Mutating a nanobody against the sporulation lipoprotein YhcN/YlaJ

The target is the sporulation lipoprotein YhcN/YlaJ from Psychrobacillus.

Target sequence: MKRLLILLTLTLLVTACGSVNENIKAEMHGDVEQVLTTIETSLEMDREPTSEEWETFNEYKEKYDSKLSDGELSDDERLLDTLVEGLISKVDNKQSLDSADKRLKGEIEEIRTFMEKGEY

Starting nanobody, numbered sequentially along the chain: QVQLQESGGGLVQAGGSLRLSCAASGRTFTILSMGWFRQAPGKEREFVATVYGFTGIIVYADFVKGRFTLSRDNAKNMVYLQMNSLKPEDTAVYYCGADVLERGGGGFEFQEYWGQGTQVTVSS

A model of the two together, with the target as the first chain:
């Protein structure tokens, strides 16, 4: 009961009034959103990702490396995976660069917009 | 196979202004981001500003504090850095950098390109 109420109060009702990229399956959209939200949490808390958060990134990479190898991804899904794995790599190599958090946030917004509006 | 060419560097007195330009040229590429980094002698290369190709979002380093403005001309694959209120601390080689998506034999390939750099010198 308490967990259900917390989930309902923390779940923003995002009215999807905009378009979604039809070439990206709902499963991949959800998996990518989990990665983006996980990165945002570590940025908001001004800390490195936890071991559990890295498990999330690794599970994403394993799943989509497999789907890529099996030929299951559309062209847009391949591009999306390239962007997301590039983002994860930049989280791993966040050392020494000024404004790294701002740059990661910019890339997160780029990826979300791609999932809404389509390929370049 | 992308080439980045900077221009607009030079010597200027403190308080002055310069405008840097960077043009990307080549075939069969999409610019994901394009922007400016700088490196002073004995220091690491540091981020100045970038613009993202799809959203148009511009990110500035904290030290910019409104003194620099990045703009782009998508039709020409160019970015411009207007630098105002220059300080001696801004003296550095300024590099144009771009993250580019190129189509390869097995799909899309991410590539990072850099220009040769242009010297900005701010005298006190």
């Amino acid at each position: 009961m308490k967990r259900l109420l917390i989930l309902l109060t923390l779940t923003l009702l995002v009215t999807a009034c905009g378009s979604v990229n039809e070439n990206i399956k709902a499963e991949m959209h959800g998996d990518v959103e989990q990665v983006l939200t996980t990165i945002e949490t570590s940025l908001e808390m001004d800390r490195e990702p936890t071991s559990e958060e890295w498990e999330t990134f690794n599970e994403y990479k394993e799943k989509y490396d497999s789907k890529l190898s099996d030929g299951e991804l559309s062209d847009d899904e391949r591009l999306l995976d390239t962007l997301v794995e590039g983002l994860i790599s930049k989280v791993d190599n966040k050392q020494s660069l000024d404004s790294a958090d701002k740059r990661l946030k910019g890339e997160i917004e780029e990826i979300r917009t791609f999932m809404e509006k389509g390929e370049y | 196979q992308v080439q980045l060419q900077e221009s607009g560097g030079g010597l200027v007195q403190a308080g002055g202004s310069l405008r840097l330009s960077c043009a990307a040229s080549g075939r069969t590429f999409t610019i994901l981001s394009m922007g400016w980094f700088r490196q002073a002698p004995g220091k690491e290369r540091e981020f100045v500003a970038t613009v993202y190709g799809f959203t148009g979002i511009i990110v500035y380093a904290d030290f910019v504090k409104g003194r620099f403005t990045l703009s782009r001309d998508n039709a020409k694959n160019m970015v411009y850095l207007q630098m105002n209120s220059l300080k001696p601390e801004d003296t550095a080689v300024y590099y144009c950098g771009a993250d580019v998506l190129e189509r390869g034999g097995g799909g899309f390939e991410f590539q990072e390109y850099w220009g040769q750099g242009t010297q900005v010198t701010v005298s006190s």

All structures and binding effects here come from computation, and none has been measured.

Trial 1 makes Y52R and F54Y in the binder's CDR2. Y52 hydrogen-bonds to the backbone of target R103 and rests on target G106 and E107. F54 lies against target E110, T113, F114, K117 and Y120, with a backbone hydrogen bond to E110. How does the pair compare with the starting design, our first reference?

Result: Predicted binding is much weaker. No reliable pose emerges, and either mutation could be responsible.

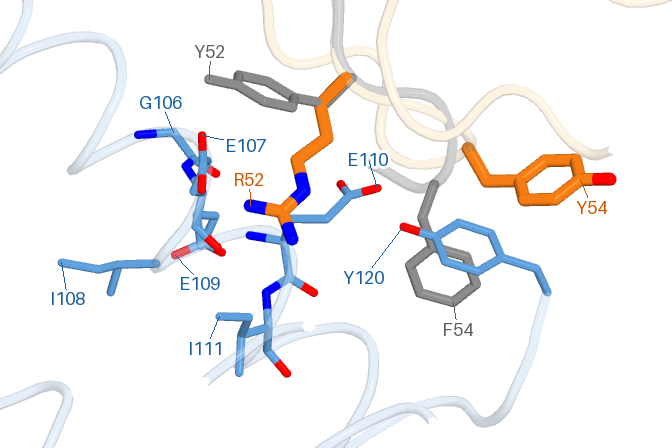
Y52R and F54Y overlaid on the reference pose near target E107, E110 and Y120, with old side chains gray, new ones orange and target residues blue. The close-ups each come from a single predicted structure, whose polar contacts are dashed; only those that persist from model to model count as bonds in the text.

In trial 2, T55K changes a CDR2 threonine that touches target E109, E110 and T113 and hydrogen-bonds to E110 through both backbone and side chain. What does lysine do beside these glutamates?

Result: The calculation strongly disfavors it and finds no dependable pose. A short hydroxyl side chain probably fits where a long, charged one cannot.

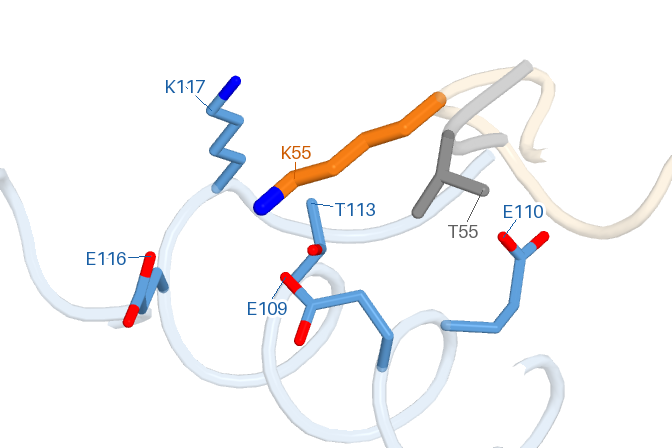
T55K overlaid on the reference pose near target E109, E110 and T113.

Trial 3 is F108M, in CDR3, where the phenylalanine leans on target L79. What happens with a flexible hydrophobic chain?

Result: Predicted binding is essentially unchanged, and the reference stays. M108 finds no lasting contact, and binder F37 leaves target R103, so these contacts seem to contribute little here.

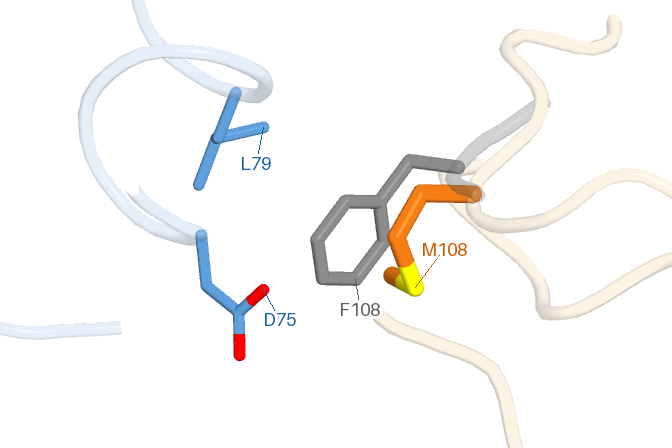
F108M with target D75 and L79.

Binder V59, in CDR2, sits against target K102. How does trial 4, V59Q, fare?

Result: It scores below the reference, with an uncertain pose. Valine may suit the nonpolar stem of the lysine better than a longer, polar side chain does.

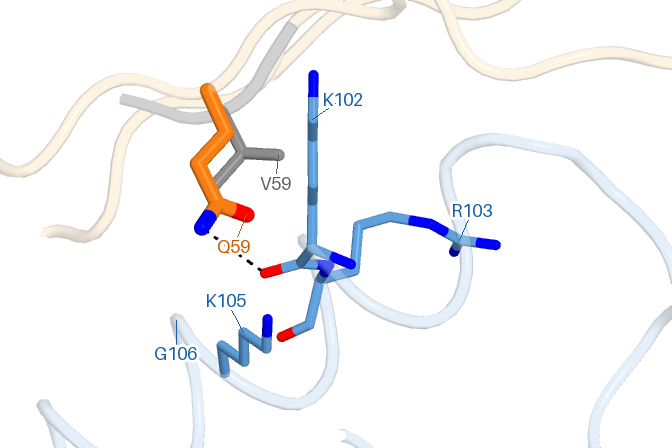
V59Q with target K102 and R103.

Trial 5 combines V59I, at that same contact, with L32Y in CDR1, where leucine touches target L83 and Y120. What comes of enlarging both?

Result: Predicted binding is reduced, and the binder cannot be placed with confidence. Crowding at either site is plausible.

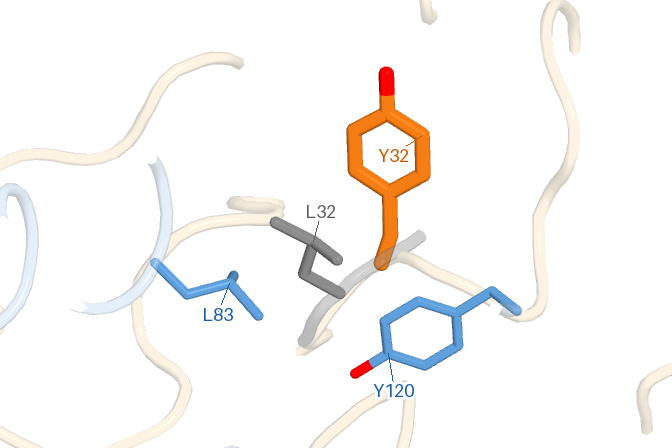
L32Y overlaid on the reference pose near target L83 and Y120.

Trial 6 makes Y52R alone. What follows when arginine replaces the ring lying on target G106 and E107?

Result: Predicted binding is far weaker, with no trustworthy pose. Glycine leaves the target helix exposed to a flat ring, which arginine may replace poorly. This mutation could account for trial 1, leaving the effect of F54Y unknown.

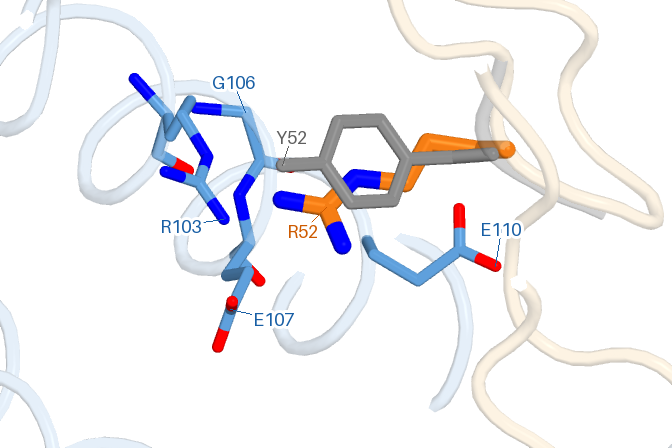
Y52R overlaid on the reference pose near target R103, G106 and E107.

Trial 7, F54L, shrinks the CDR2 side chain that meets target E110, T113, F114, K117 and Y120. How does leucine compare?

Result: Predicted binding is greatly improved, and this becomes the reference. L54 keeps the backbone hydrogen bond and all those neighbors except K117. Binder Y52 now reaches target E110 and binder V59 reaches target R103, while binder L32 leaves target L83 and binder D99 loses its salt bridge to target K90. The smaller side chain may let CDR2 settle more snugly on the helix.

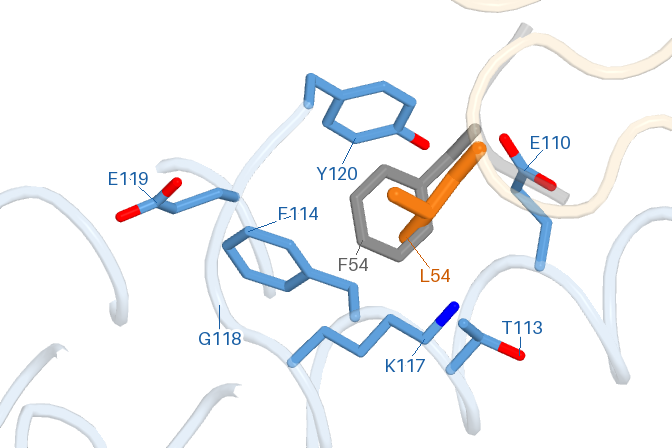
F54L with target E110, T113, F114, K117 and Y120.

Trial 8 brings together T30R, Y52P and G107R. In CDR1, T30 touches target Y120; Y52 covers target G106, E107 and E110; and in CDR3, G107 grazes target R78. What do a proline and two arginines do?

Result: The variant scores far below the reference and has no credible pose. Proline removes the ring and constrains the backbone, a likely cost, though the arginines may share the blame.

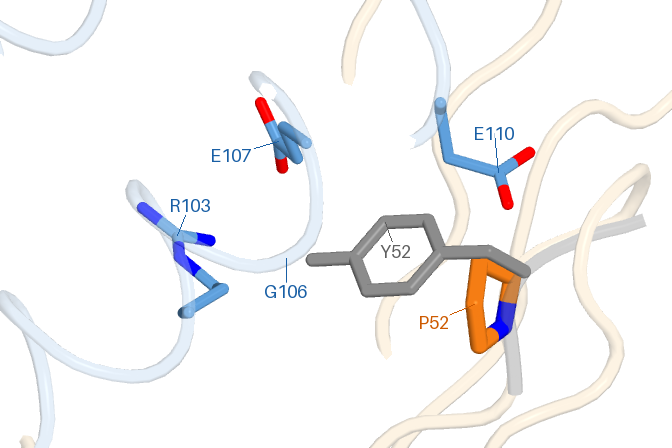
Y52P with target R103, G106, E107 and E110.

Trial 9 makes L32T, Y52D and G106R. Binder L32 touches target Y120, Y52 lies on the helix as before, and the binder's own G106, in CDR3, has no regular partner. How does this set fare?

Result: It is strongly disfavored by the calculation, and its placement is unresolved. Aspartate near target E107 and E110 could be repelled, but its effect is not isolated.

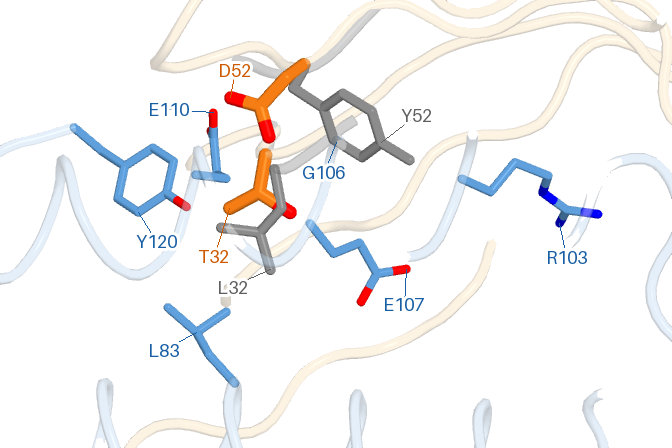
Y52D and L32T overlaid on the reference pose near target E107, E110 and Y120.

Trial 10 tries T55S, F108Y and F110L. T55 hydrogen-bonds to target E110 and touches T113, while in CDR3, F108 now only brushes target R78 and F110 brushes target T82. What is their joint effect?

Result: Predicted binding is stronger, and all three are carried forward. S55 preserves the threonine's contacts. Y108 hydrogen-bonds to target D75, lies along R78, L79 and T82, and bonds to T82 through its backbone. Binder L110 stays peripheral, near target T82 and G86. Binder L32 also picks up target L83 and E110, and L54 reaches target E119. The broader CDR3 contact may help, but no single mutation can be credited.

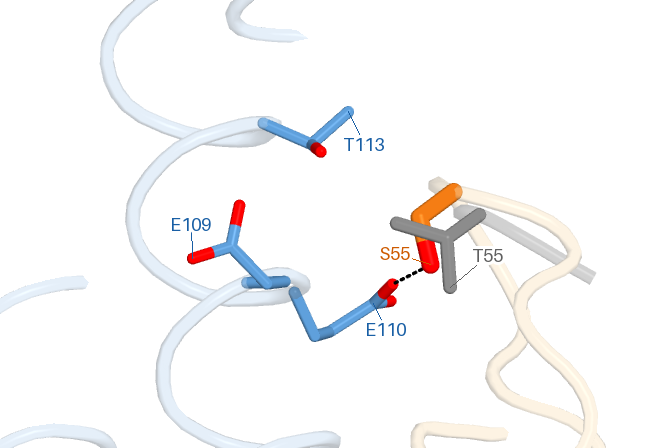
T55S with target E109, E110 and T113.

Trial 11 pairs I57M with Y108G. I57, in CDR2, rests on target E109, and Y108 spans target D75, R78, L79 and T82. What if one side chain lengthens and the other disappears?

Result: Predicted binding is weaker. M57 adds target G106, but G108 merely skims target T82, and binder L32 and S55 lose some packing. New hydrogen bonds, from binder F47 to target D98 and from Y52 to target E107, do not compensate. Losing the ring or gaining a flexible glycine may be the cost, although I57M could contribute.

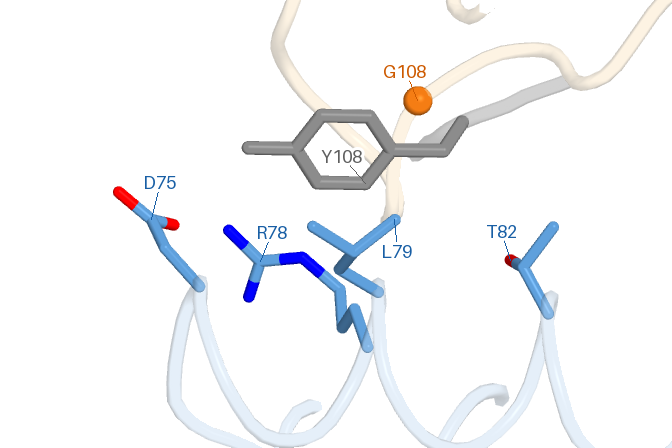
Y108G with target D75, R78, L79 and T82.

Trial 12 is S55K, replacing the serine that hydrogen-bonds to target E110 and touches T113. How does lysine fare in the present reference?

Result: It scores far below serine, without a convincing pose. As in trial 2, opposite charge seems a poor substitute for a compact hydrogen-bonding group.

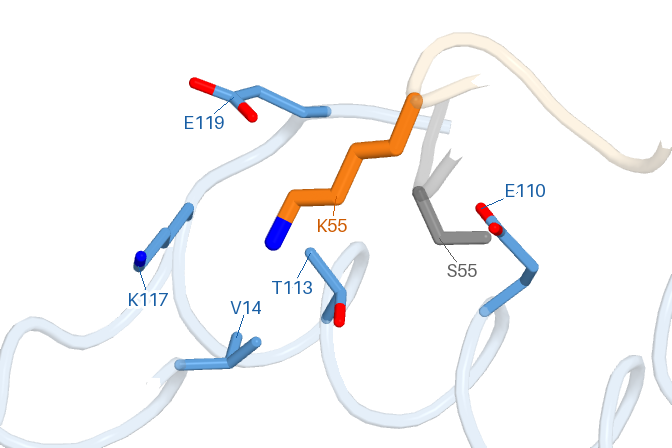
S55K overlaid on the reference pose near target E110, T113 and K117.

Trial 13, Y52Q, offers a neutral amide for the tyrosine that bonds to the backbone of target R103 and covers G106, E107 and E110. What changes?

Result: Predicted binding is sharply reduced. Q52 still touches G106, E107 and E110, but the hydrogen bond is gone. Binder L32 also loses target E110, and binder L101 loses target L83 and Y120. Tyrosine's ring and hydroxyl together appear to position the wider interface, which fits every replacement tried here.

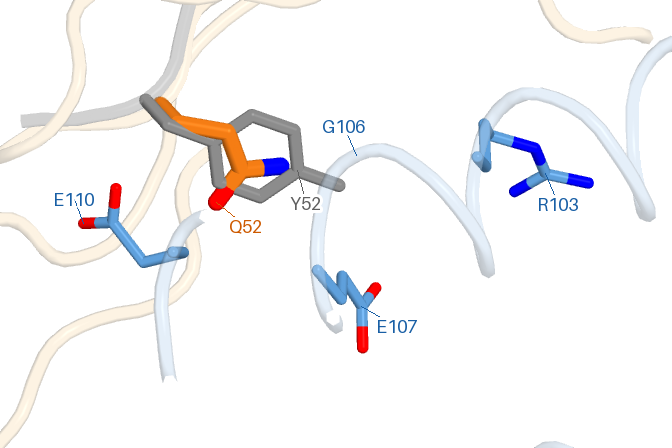
Y52Q with target R103, G106, E107 and E110.

Trial 14 makes G53W and L101I. G53, in CDR2, hydrogen-bonds through its backbone to target E110, and L101, in CDR3, nestles against target L79, L83 and Y120. What do a large ring and a shifted branch do?

Result: The calculation favors the pair, which becomes the reference. W53 keeps the backbone bond and I101 keeps the same partners, so the contacts do not explain the gain, and either mutation may supply it.

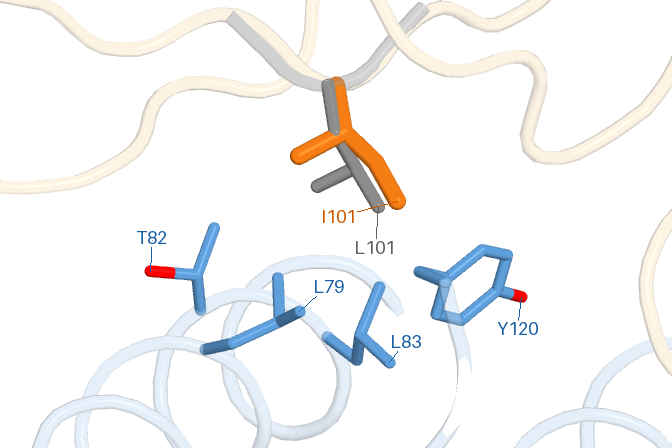
L101I with target L79, T82, L83 and Y120.

The binder's own E109, in CDR3, only grazes target T82. What does shortening it do in trial 15, E109D?

Result: Predicted binding is about the same, and glutamate stays. D109 makes the same glancing contact, suggesting that length matters little at this edge.

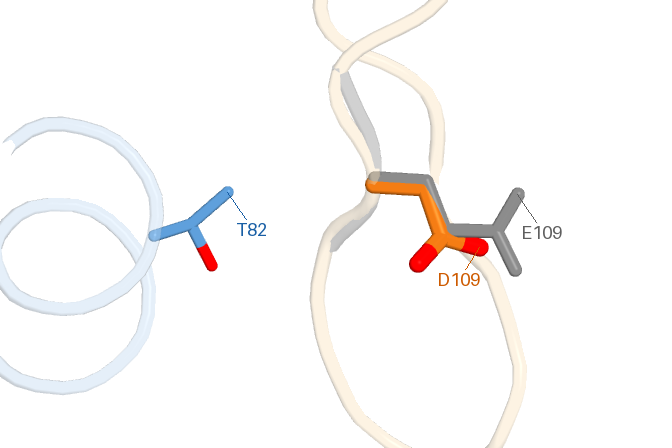
Binder E109D with target T82.

Trial 16, Y108F, removes the hydroxyl from a ring that hydrogen-bonds to target D75 and lies along R78, L79 and T82. How does phenylalanine compare?

Result: It scores level with the reference, so tyrosine is retained. F108 loses target D75 but keeps the other neighbors and makes a backbone hydrogen bond to T82. The hydroxyl therefore looks dispensable.

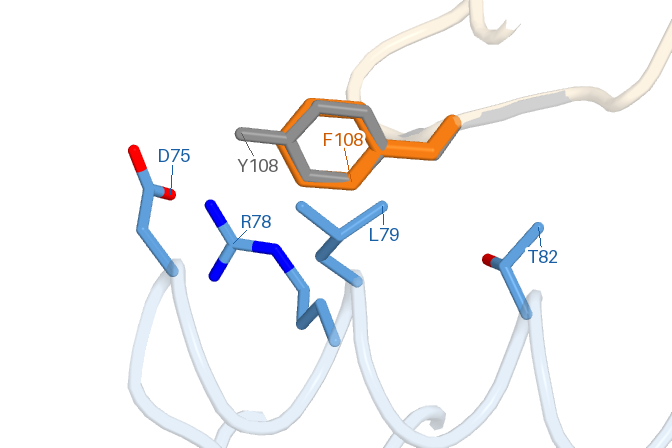
Y108F with target D75, R78, L79 and T82.

The best design overall comes from trial 14 and carries G53W, F54L, T55S, L101I, F108Y and F110L. Its modelled interface is confident, and its predicted binding is much stronger than at the start.

Final sequence: QVQLQESGGGLVQAGGSLRLSCAASGRTFTILSMGWFRQAPGKEREFVATVYWLSGIIVYADFVKGRFTLSRDNAKNMVYLQMNSLKPEDTAVYYCGADVIERGGGGYELQEYWGQGTQVTVSS

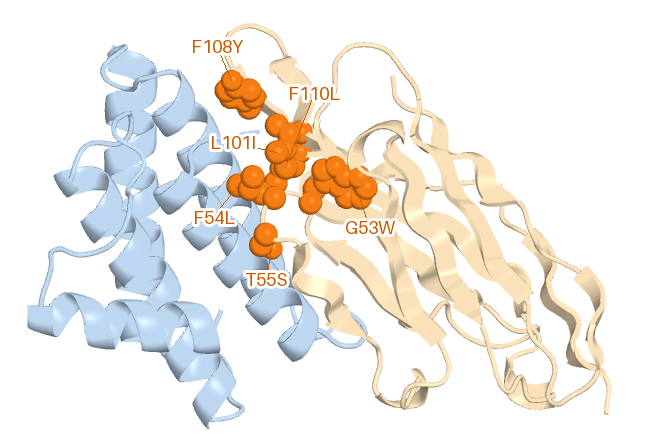
The final complex, with the target pale blue, the binder pale orange and the mutated side chains as orange spheres.

What, then, does this target want? The predictions favor a CDR2 fitted closely to the helix around target E110, which accepts backbone hydrogen bonds from binder positions 53, 54 and 55. They favor tyrosine at 52, lying over target G106 and bonding to the backbone of R103; leucine over phenylalanine at 54, beside target F114 and Y120; and a small hydroxyl residue at 55. Valine at 59 is preferred to glutamine against target K102.

The favored designs also cover target L79, L83 and Y120 with branched hydrophobic residues at binder positions 32 and 101, and lay a ring at 108, tyrosine or phenylalanine, along target R78, L79 and T82. Tryptophan at 53 and isoleucine at 101 are supported only as a pair. The calculations argue most strongly against replacing Y52 or putting lysine at 55: on this acidic stretch, shape and hydrogen bonding appear to count for more than added positive charge.